Refining a Minibinder Against the Archaeal Protein Utp24

The surface this binder covers is a patchwork. Helices and loops of the target bring together oily side chains (leucine, valine, phenylalanine), several positively charged arginines and a few negatively charged glutamates. The target is the 30S processome protein Utp24 from a Thermoprotei archaeon, and the binder is a 66-residue minibinder. All structures and outcomes here are computed, and no effect described has been checked in the laboratory.

Target sequence: MTLMGRARYVVLLDTNFLMLPSHERVNVFASVEECLQLRPRFAVLRSTVEELRRIASEGGPKERRAALLGLELVERCGVELVDDSAIPGDSADDKIVEYARGTLRRGDKLVVATNDRELRRRLRELGVPVILYRERDHRVWLDGEV
Starting binder sequence: MSEEELIRAILKSFSPYLFAAPPDEPEATRRELEARARSLGASPEITEMFLNFFDQVQEYRARRRQ

Modelled complex:
């Protein structure tokens, strides 16, 4: 990474984004790196991991495989686990938005990877770029600027 | 073995190649990874999924060098 003015970005992944490798046969880490043209740090909230664990135990067959693969990717691919117990919110989406607010207050660099339309709207209102997966193109793309 | 155990084992074997520097011999590495997945008992479907992950790293690396 460039040393001047380009602190390393964090990409925060949501539940459904981590299920894409199974559903779409996409290496989400490679795809995000290609999209951003930089090597970010990847992160996930504890609440997201808990949701993946629930889906892995209680979901339908395809969802269970997708969640299991997502969990193993978090384990094996250097994804940072964020303890969100002190972050307010009743839902993972609320916690993601509050995490983003805290990140912005610190001046840290953040992108969120999600296909959730309402979450995207909330993040973009804060000025946080969002990475989306587009089925038509079989690739991720960036809404916003890094 | 369960599907969970299979996915874990395959990813453990593949993960160095998904995030490490590209191998000197990508085609030979790909053949070795395919053999590893099959020896662990992976179906053709699961094997191809993990090989696609490897292929995507190689493709994107090639584009960045241009």

The starting binder used its first and third helices. In helix 1, Glu3 paired with the target's Arg65, Arg8 paired with the target's Glu72, and Ile7 and Leu11 lay nearby. In helix 3, Phe53 covered the target's Pro21, Arg25, Val26, Asn27 and Leu69, while Arg63 paired with its Glu34. This design was the first reference; each step below was compared with the best design so far.

Step 1 combined glutamate 4 to glutamine, glutamate 48 to lysine and phenylalanine 50 to valine. Glu4 had rested on the target's Leu68 with the like charge of Glu72 close by, Glu48 had only grazed Arg25, and Phe50 had covered Leu69. After these mutations, the predicted affinity for the target was far lower, so the reference stayed. Gln4 hydrogen-bonded to the backbone of the target's Ala56, but Lys48 and Val50 made no lasting contact, and the binder shifted. Valine's smaller size may explain the lost cover over Leu69.

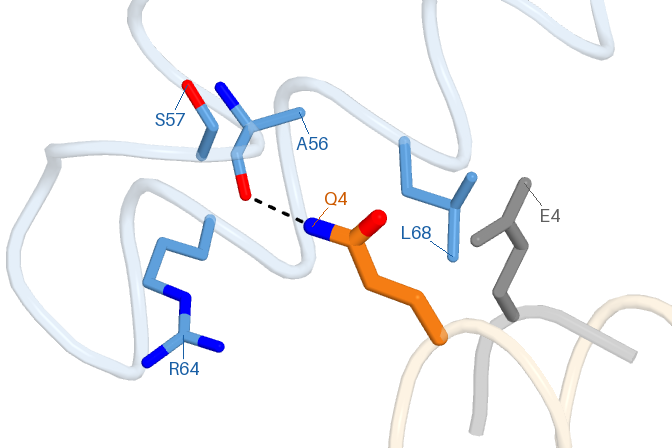
Glutamate 4 to glutamine, with the old side chain in gray, the new one in orange and the target's Ala56, Ser57, Arg64 and Leu68 in blue. The close-ups each come from a single predicted structure, whose polar contacts are dashed; some don't hold up in repeat predictions, and the text doesn't count them.

Step 2 combined glutamate 3 to lysine, glutamate 4 to asparagine, phenylalanine 53 to methionine and glutamine 56 to methionine. Glu3 held the target's Arg65 by a salt bridge, and Glu4 sat on Leu68. Phe53 made its broad contact and a backbone hydrogen bond to Asn27, while the side chain of Gln56 hydrogen-bonded to the backbone of Arg25 and Asn27. The predicted binding outlook was strongly negative, and the reference stayed. The model could not settle on a placement, so there are no new contacts to interpret. Lysine 3 would probably have repelled Arg65, since both are positive.

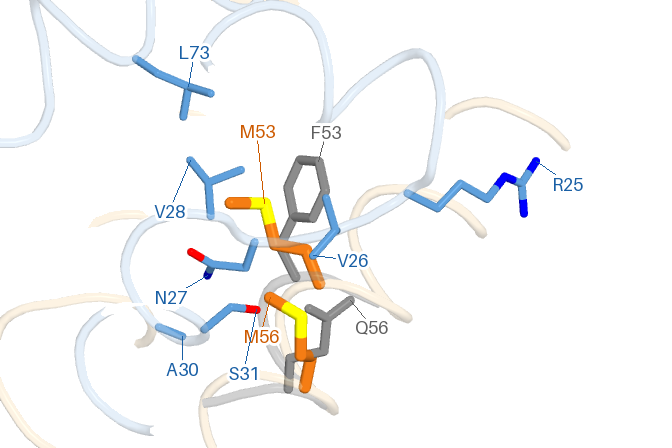
Glutamine 56 to methionine and phenylalanine 53 to methionine, laid onto the earlier design's pose near the target's Arg25, Val26, Asn27, Val28, Ala30, Ser31 and Leu73.

Step 3 combined methionine 49 to aspartate, asparagine 52 to phenylalanine and tyrosine 60 to phenylalanine. Met49 had rested on the target's Leu69, and Asn52 had hardly met Arg25. Tyr60 had packed against Ala30, Ser31 and Glu34, with a hydrogen bond to Ser31. The variant's affinity probably rises clearly above the reference, and it became the new reference. Asp49 formed salt bridges with the target's Arg25 and Arg65 and a hydrogen bond to Ser22. Phe52 covered Pro21, Arg25, Val26 and Asn27, and Phe60 moved to Phe29, Phe42 and Cys77 as the binder shifted. A negative charge between two arginines likely helped, though the three mutations cannot be separated.

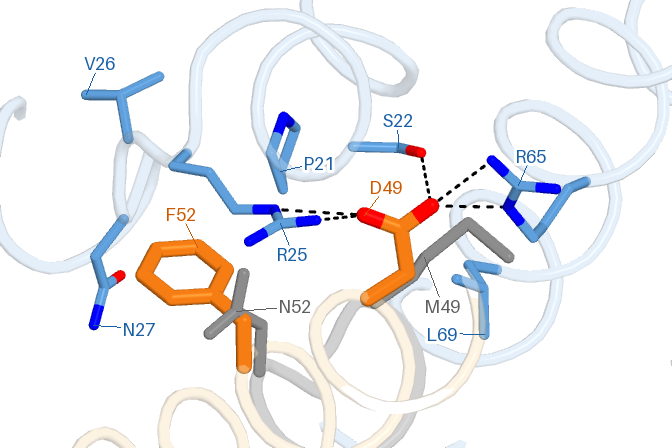
Methionine 49 to aspartate and asparagine 52 to phenylalanine, with the old binder laid onto the new pose beside the target's Pro21, Ser22, Arg25, Val26, Asn27, Arg65 and Leu69.

Step 4 combined phenylalanine 19 to tyrosine, isoleucine 46 to alanine and arginine 64 to glutamine. Phe19 lay on the target's Arg76 and Ile46 on its Arg65. Arg64 paired with Glu33, packed against Arg39 and hydrogen-bonded to the backbone of Pro40, although the target's Arg8 was a like charge nearby. With these mutations, the binder was predicted to hold the target about as firmly, and the reference did not change. Tyr19 added a hydrogen bond to Arg76, Ala46 still met Arg65, and Gln64 was left with only a light touch on Arg39. The new hydrogen bond may have offset some of the lost contacts.

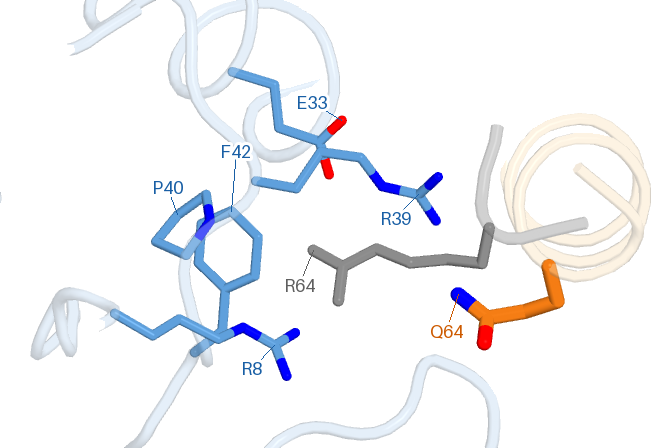
Arginine 64 to glutamine, near the target's Arg8, Glu33, Arg39, Pro40 and Phe42.

Step 5 combined glutamate 4 to tyrosine, aspartate 49 to alanine, arginine 64 to lysine and glutamine 66 to arginine. In the reference, Glu4 just reached the target's Ala56 and Gln66 just reached Arg39. Asp49 held Arg25 and Arg65, and Arg64 held Glu33. In this variant, the interaction with the target was predicted to be weakened, and the reference stayed. Tyr4 gained Leu68, but Ala49 kept only faint touches, Lys64 and Arg66 did little at Arg39, and Phe60 lost Phe29 and Phe42. Alanine has no charge with which to pair the arginines, a likely part of the loss.

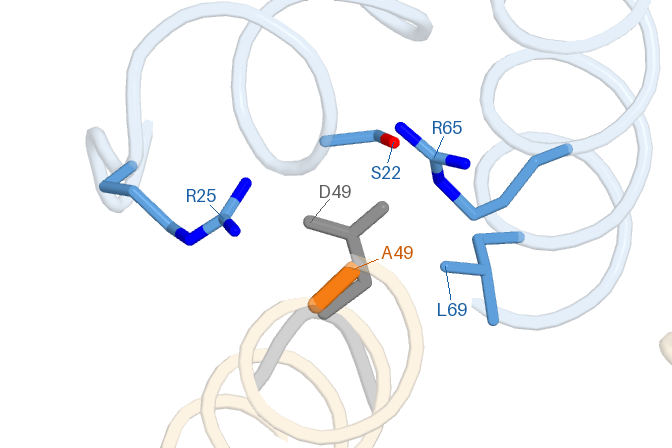
Aspartate 49 to alanine, near the target's Ser22, Arg25, Arg65 and Leu69.

Step 6 combined leucine 18 to phenylalanine, phenylalanine 52 to leucine, arginine 63 to glutamine and arginine 65 to glutamate. Leu18 lay on the target's Arg76, and Phe52 covered Pro21, Arg25, Val26 and Asn27. Arg63 paired with Glu33 and Glu34 and made a backbone hydrogen bond to Arg39; the binder's Arg65 had no lasting contact. Relative to the reference, these mutations were predicted to weaken the association with the target greatly, so they were dropped. Leu52 lost Val26 and Asn27, Gln63 kept a hydrogen bond to Glu33 but no salt bridge, and Phe18 and Glu65 changed little. Glutamine's lack of charge probably contributed.

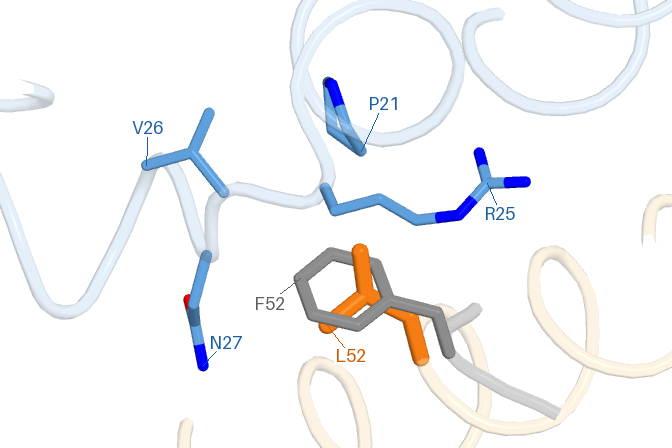
Phenylalanine 52 to leucine, near the target's Pro21, Arg25, Val26 and Asn27.

Step 7 combined glutamate 4 to aspartate, aspartate 49 to threonine, glutamate 59 to valine and arginine 64 to tyrosine. Glu59 hydrogen-bonded to the target's Asn27; Glu4, Asp49 and Arg64 had the roles described in step 5. After these mutations, the predicted affinity for the target was far lower, and the reference was kept. Asp4 reached Leu68, but Thr49 only brushed Pro21 and Arg25, Val59 only brushed Arg139, and Tyr64 packed against Gln37. Three charged side chains had become uncharged, which likely cost the salt bridges at 49 and 64.

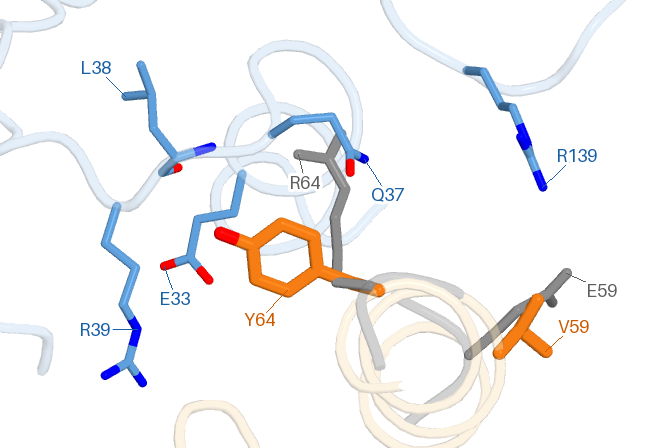
Arginine 64 to tyrosine and glutamate 59 to valine, with the old binder laid onto the new pose near the target's Glu33, Gln37, Leu38, Arg39 and Arg139.

Step 8 combined glutamate 48 to lysine, phenylalanine 50 to methionine, phenylalanine 53 to leucine and arginine 64 to isoleucine. Glu48 now paired with the target's Arg25, Phe50 lay on Leu69, and Phe53 covered Leu69, Glu72 and Leu73. Arg64 still held Glu33. The predicted binding outlook was strongly negative, and the reference remained. Lys48 and Met50 kept only marginal contact, Ile64 had none that lasted, and Leu53 kept the same neighbors as Phe53. Lysine's positive charge beside Arg25 was probably unfavorable.

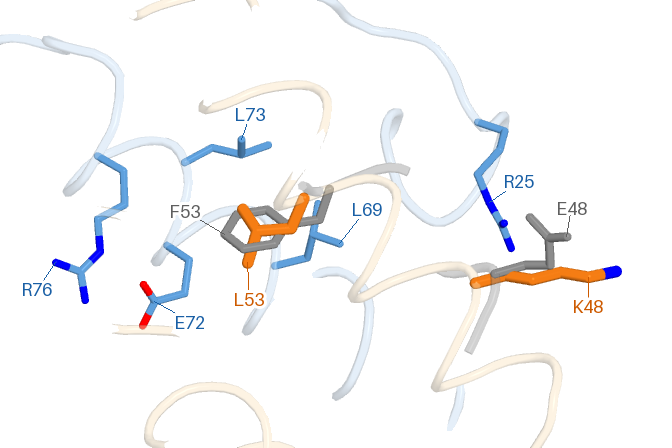
Phenylalanine 53 to leucine and glutamate 48 to lysine, near the target's Arg25, Leu69, Glu72, Leu73 and Arg76.

Step 9 combined glutamate 3 to aspartate, isoleucine 46 to phenylalanine, glutamate 48 to alanine and arginine 61 to histidine. Glu3 paired with the target's Arg65, Ile46 packed against that same arginine, Glu48 paired with Arg25, and the binder's Arg61 had no lasting contact. The variant's affinity probably rises clearly above the reference, and it took over as the reference. Asp3 kept the salt bridge and also packed on Arg65, as did Phe46. His61 hydrogen-bonded to the backbone of Arg76, while Ala48 gave up its salt bridge. Phenylalanine offers Arg65 a larger surface than isoleucine, one possible reason among four mutations.

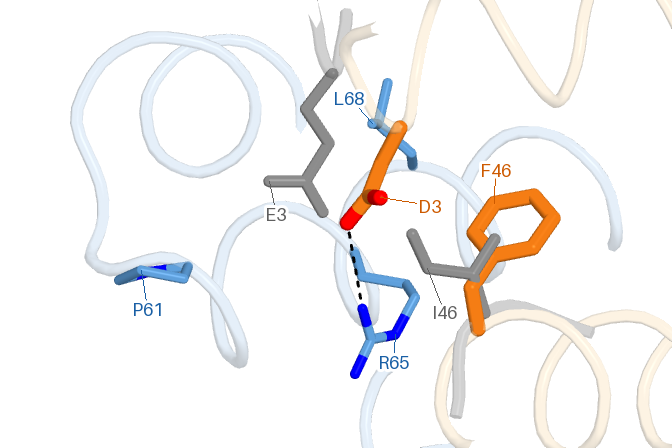
Glutamate 3 to aspartate and isoleucine 46 to phenylalanine, with the old binder laid onto the new pose near the target's Pro61, Arg65 and Leu68.

Step 10 combined glutamate 45 to asparagine, glutamine 56 to arginine, phenylalanine 60 to tyrosine and histidine 61 to asparagine. Glu45 merely skimmed the target's Arg65, Gln56 packed against Pro21, Asn27 and Leu73, and Phe60 sat against Phe29, Phe42 and Cys77. His61 held the backbone of Arg76. With these mutations, the binder was predicted to hold the target far less firmly, and the reference stayed. No trustworthy placement emerged, so new contacts cannot be described. Tyrosine's polar hydroxyl may suit the oily surroundings of position 60 less well.

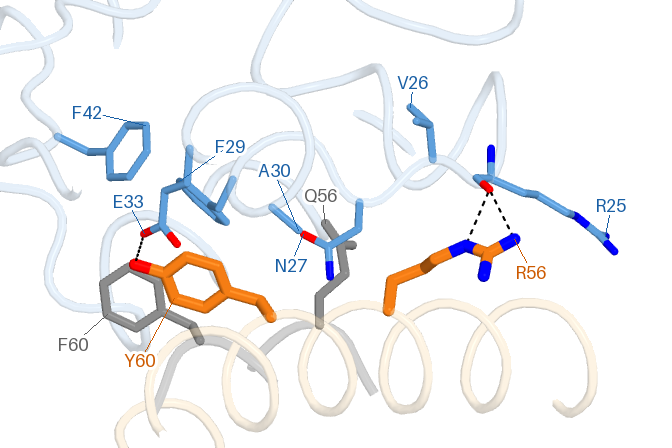
Glutamine 56 to arginine and phenylalanine 60 to tyrosine, near the target's Arg25, Val26, Asn27, Phe29, Ala30, Glu33 and Phe42.

Step 11 combined glutamate 4 to valine, aspartate 49 to methionine, phenylalanine 52 to tyrosine and glutamine 66 to tryptophan. Glu4 now lay on the target's Leu68, Asp49 paired with Arg25 and Arg65, Phe52 covered Pro21, Arg25 and Val26, and Gln66 hardly met Arg39. In this variant, the interaction with the target was predicted to be greatly weakened, and the reference held. Val4 kept Leu68, and Trp66 gained Gln37, Leu38 and Arg39. Met49 packed on Arg25 and Leu69, while Tyr52 turned to Arg25 and His138. Methionine cannot replace aspartate's charge, a likely cost.

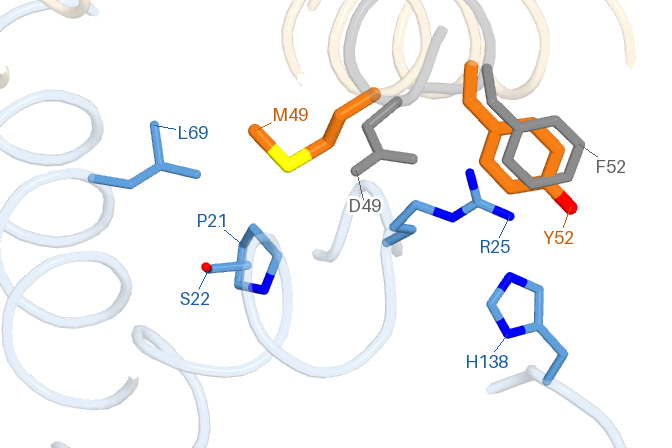
Phenylalanine 52 to tyrosine and aspartate 49 to methionine, with the old binder laid onto the new pose near the target's Pro21, Ser22, Arg25, Leu69 and His138.

Step 12 combined aspartate 3 to glutamate, phenylalanine 46 to isoleucine, phenylalanine 52 to asparagine and histidine 61 to arginine. Asp3 and Phe46 both met the target's Arg65, Phe52 covered Pro21, Arg25 and Val26, and His61 held the backbone of Arg76. Relative to the reference, these mutations were predicted to weaken the association with the target greatly, and they were not kept. Glu3 and Ile46 still met Arg65, but Arg61 had no lasting contact. Asn52 hydrogen-bonded to the backbone of Pro21 and lost Val26. Asparagine is smaller and more polar than phenylalanine, so it probably covered this patch less well.

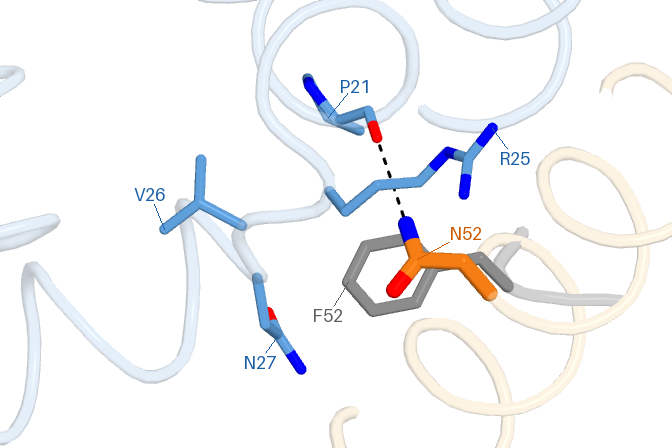
Phenylalanine 52 to asparagine, near the target's Pro21, Arg25, Val26 and Asn27.

Step 13 combined glutamate 4 to valine, phenylalanine 46 to tryptophan, phenylalanine 52 to threonine and glutamate 59 to tyrosine. The first three positions met the target's Leu68, Arg65 and the Pro21 patch, respectively, and Glu59 hydrogen-bonded to Asn27. After these mutations, the predicted affinity for the target was far lower, and the reference stayed. Val4 and Trp46 kept their neighbors, and Thr52 lost Val26. Tyr59 gained Phe29, Ala30, Phe42 and Glu33, the last with a hydrogen bond. With so many contacts gained, the contacts alone do not explain so large a drop.

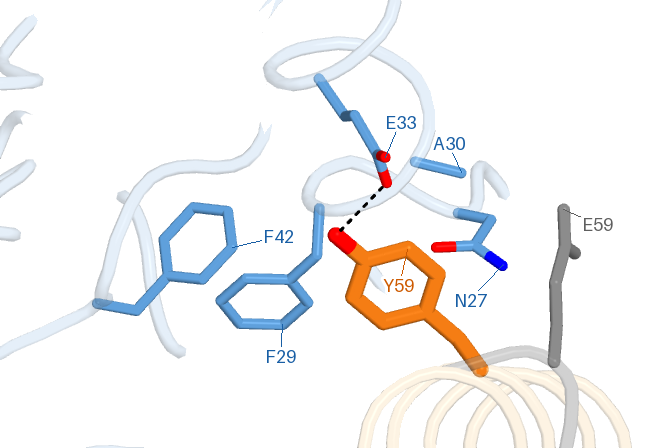
Glutamate 59 to tyrosine, near the target's Asn27, Phe29, Ala30, Glu33 and Phe42.

Step 14 combined glutamate 4 to aspartate, proline 16 to isoleucine, glutamate 45 to arginine and aspartate 49 to asparagine. Glu4 lay on the target's Leu68, Pro16 and Glu45 lightly met Arg76 and Arg65, and Asp49 paired with Arg25 and Arg65. The predicted binding outlook was strongly negative, leaving the reference in place. Asp4 moved to a salt bridge with the target's Arg64, Ile16 and Arg45 had no lasting contact, and Asn49 kept only a hydrogen bond to Arg25. Asparagine is neutral, so the lost salt bridges probably mattered.

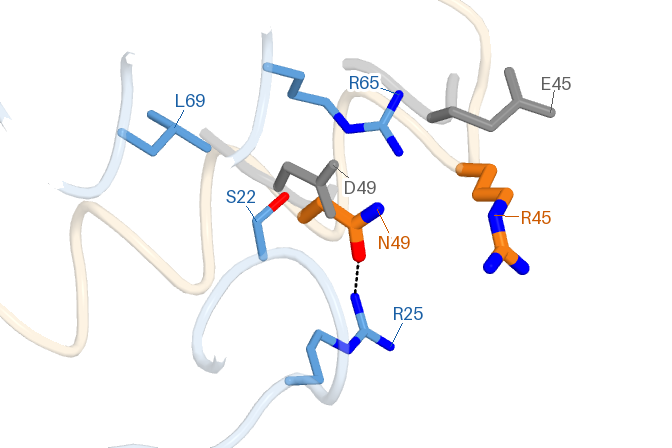
Aspartate 49 to asparagine and glutamate 45 to arginine, near the target's Ser22, Arg25, Arg65 and Leu69.

Step 15 combined proline 16 to valine, glutamate 45 to aspartate, aspartate 49 to glutamate and phenylalanine 52 to tyrosine. The old residues had the roles just described, with Phe52 on Pro21, Arg25 and Val26. The variant's affinity probably stays about level with the reference, which was retained. Glu49 kept the salt bridge with the target's Arg65, lost the one with Arg25 and hydrogen-bonded to Ser22. Tyr52 kept its packing and hydrogen-bonded to the backbone of Arg25, Val26 and Asn27. Val16 and Asp45 added little. Keeping an acid at 49 and an aromatic ring at 52 likely preserved the fit.

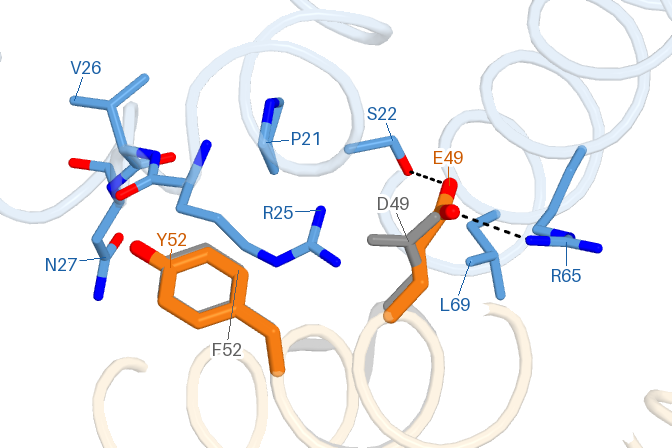
Aspartate 49 to glutamate and phenylalanine 52 to tyrosine, near the target's Pro21, Ser22, Arg25, Val26, Asn27, Arg65 and Leu69.

Step 16 combined aspartate 3 to glutamate, aspartate 49 to methionine, phenylalanine 52 to asparagine and histidine 61 to glutamine. Asp3 and Asp49 both paired with the target's Arg65, Phe52 covered the Pro21 patch, and His61 held the backbone of Arg76. With these mutations, the binder was predicted to hold the target less firmly, and the reference stayed. Glu3 packed on Arg65 without a salt bridge, Met49 packed on Arg25, Asn52 barely made contact and Gln61 had none that lasted. The binder shifted, and its Arg8 regained a salt bridge with Glu72. The loss of negative charge at 49 probably hurt.

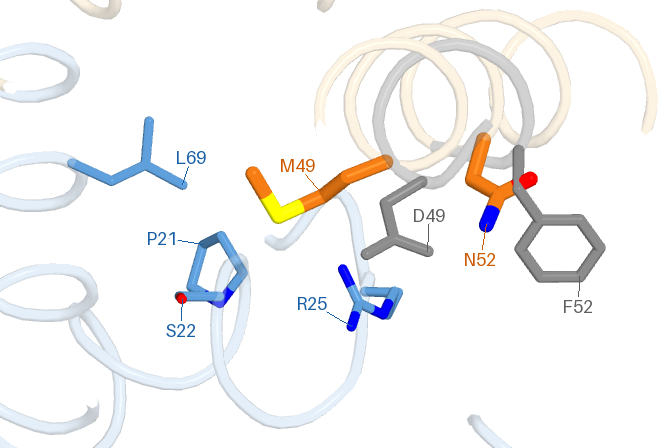
Aspartate 49 to methionine and phenylalanine 52 to asparagine, with the old binder laid onto the new pose near the target's Pro21, Ser22, Arg25 and Leu69.

Step 17 combined glutamate 4 to isoleucine, aspartate 49 to asparagine and valine 57 to threonine. Glu4 lay on the target's Leu68, Asp49 paired with Arg25 and Arg65, and Val57 packed against Arg76 and Cys77. In this variant, the interaction with the target was predicted to be greatly weakened, so the reference stood. Ile4 kept Leu68, Asn49 met only Arg25, and Thr57 exchanged its packing for a hydrogen bond to Asn27. The binder shifted, and Phe52 lost Pro21. Neutral asparagine again could not form the salt bridges, a plausible contributor.

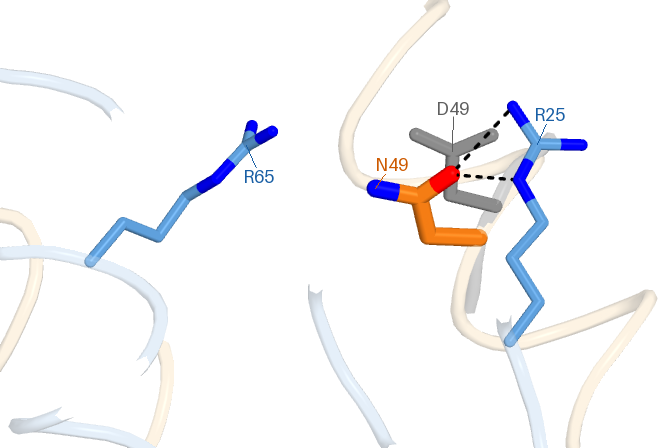
Aspartate 49 to asparagine, with the old binder laid onto the new pose near the target's Arg25 and Arg65.

Step 18 combined serine 15 to leucine, threonine 29 to valine and glutamine 56 to valine. Ser15 and Thr29 had no lasting contact, while Gln56 packed against the target's Pro21, Asn27 and Leu73. Relative to the reference, these mutations were predicted to leave the association with the target about the same, and the reference was not replaced. Leu15 reached Arg76, Val29 still met nothing, and Val56 packed against Asn27, Phe29 and Leu73. Valine is nonpolar, which probably suits the oily part of this site.

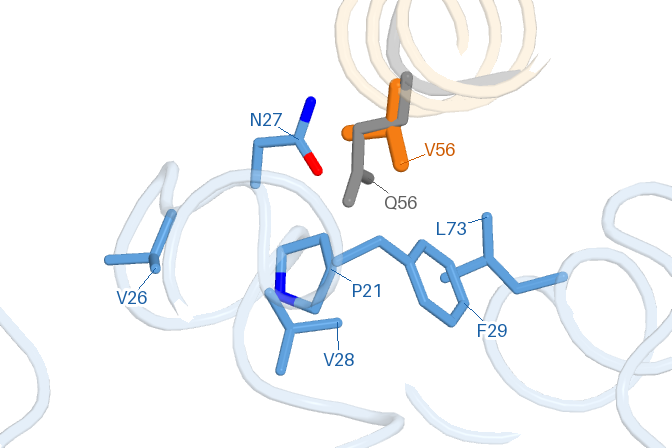
Glutamine 56 to valine, near the target's Pro21, Val26, Asn27, Val28, Phe29 and Leu73.

The best design overall was therefore the step 9 variant, which carries the mutations of steps 3 and 9. It was predicted to bind far better than the starting design.

Final binder sequence: MSDEELIRAILKSFSPYLFAAPPDEPEATRRELEARARSLGASPEFTADFLFFFDQVQEFHARRRQ

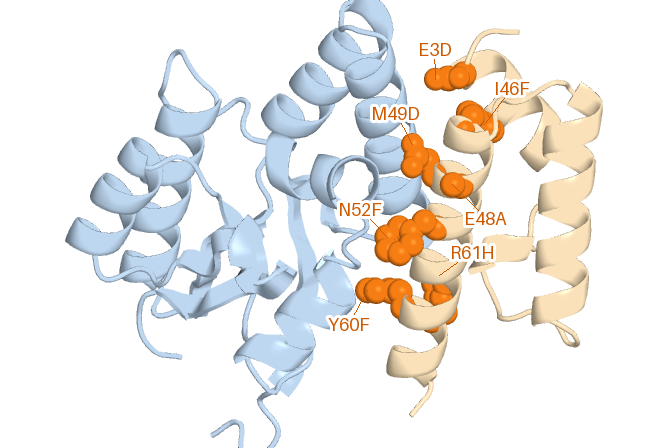
The whole final complex, with the target in pale blue, the binder in pale orange and the side chains that differ from the start as orange spheres.

What does this target want from a binder? The predictions favor negative charge facing its Arg25 and Arg65. Position 49 is the clearest case: aspartate arrived with a gain and glutamate held level, while alanine, threonine, asparagine and methionine appeared only in weaker variants, always with other mutations. An acid at position 3 also suits Arg65. Lysine at 3 or 48 came only with large losses, though the salt bridge of Glu48 proved dispensable in step 9.

They also favor aromatic side chains over the oily patches. Phenylalanine at 52 covers Pro21, Arg25 and Val26. Tyrosine there held level beside an acid at 49 but not beside methionine, and leucine, asparagine and threonine came only with losses. Phenylalanine also looks sensible at 46, 50, 53 and 60, although no mutation at these positions was tried alone. Position 56 seems more forgiving, since valine was tolerated.

At the edge, arginines at 63 and 64 can pair with the target's Glu33, but glutamine at 64 was tolerated once, so that evidence is softer. His61 and Glu59 are reasonable to keep, as their replacements appeared only in weaker variants. The main things to avoid are positive charge beside the target's arginines, neutral side chains at 49, and small or polar ones where an aromatic ring covers the Pro21 patch.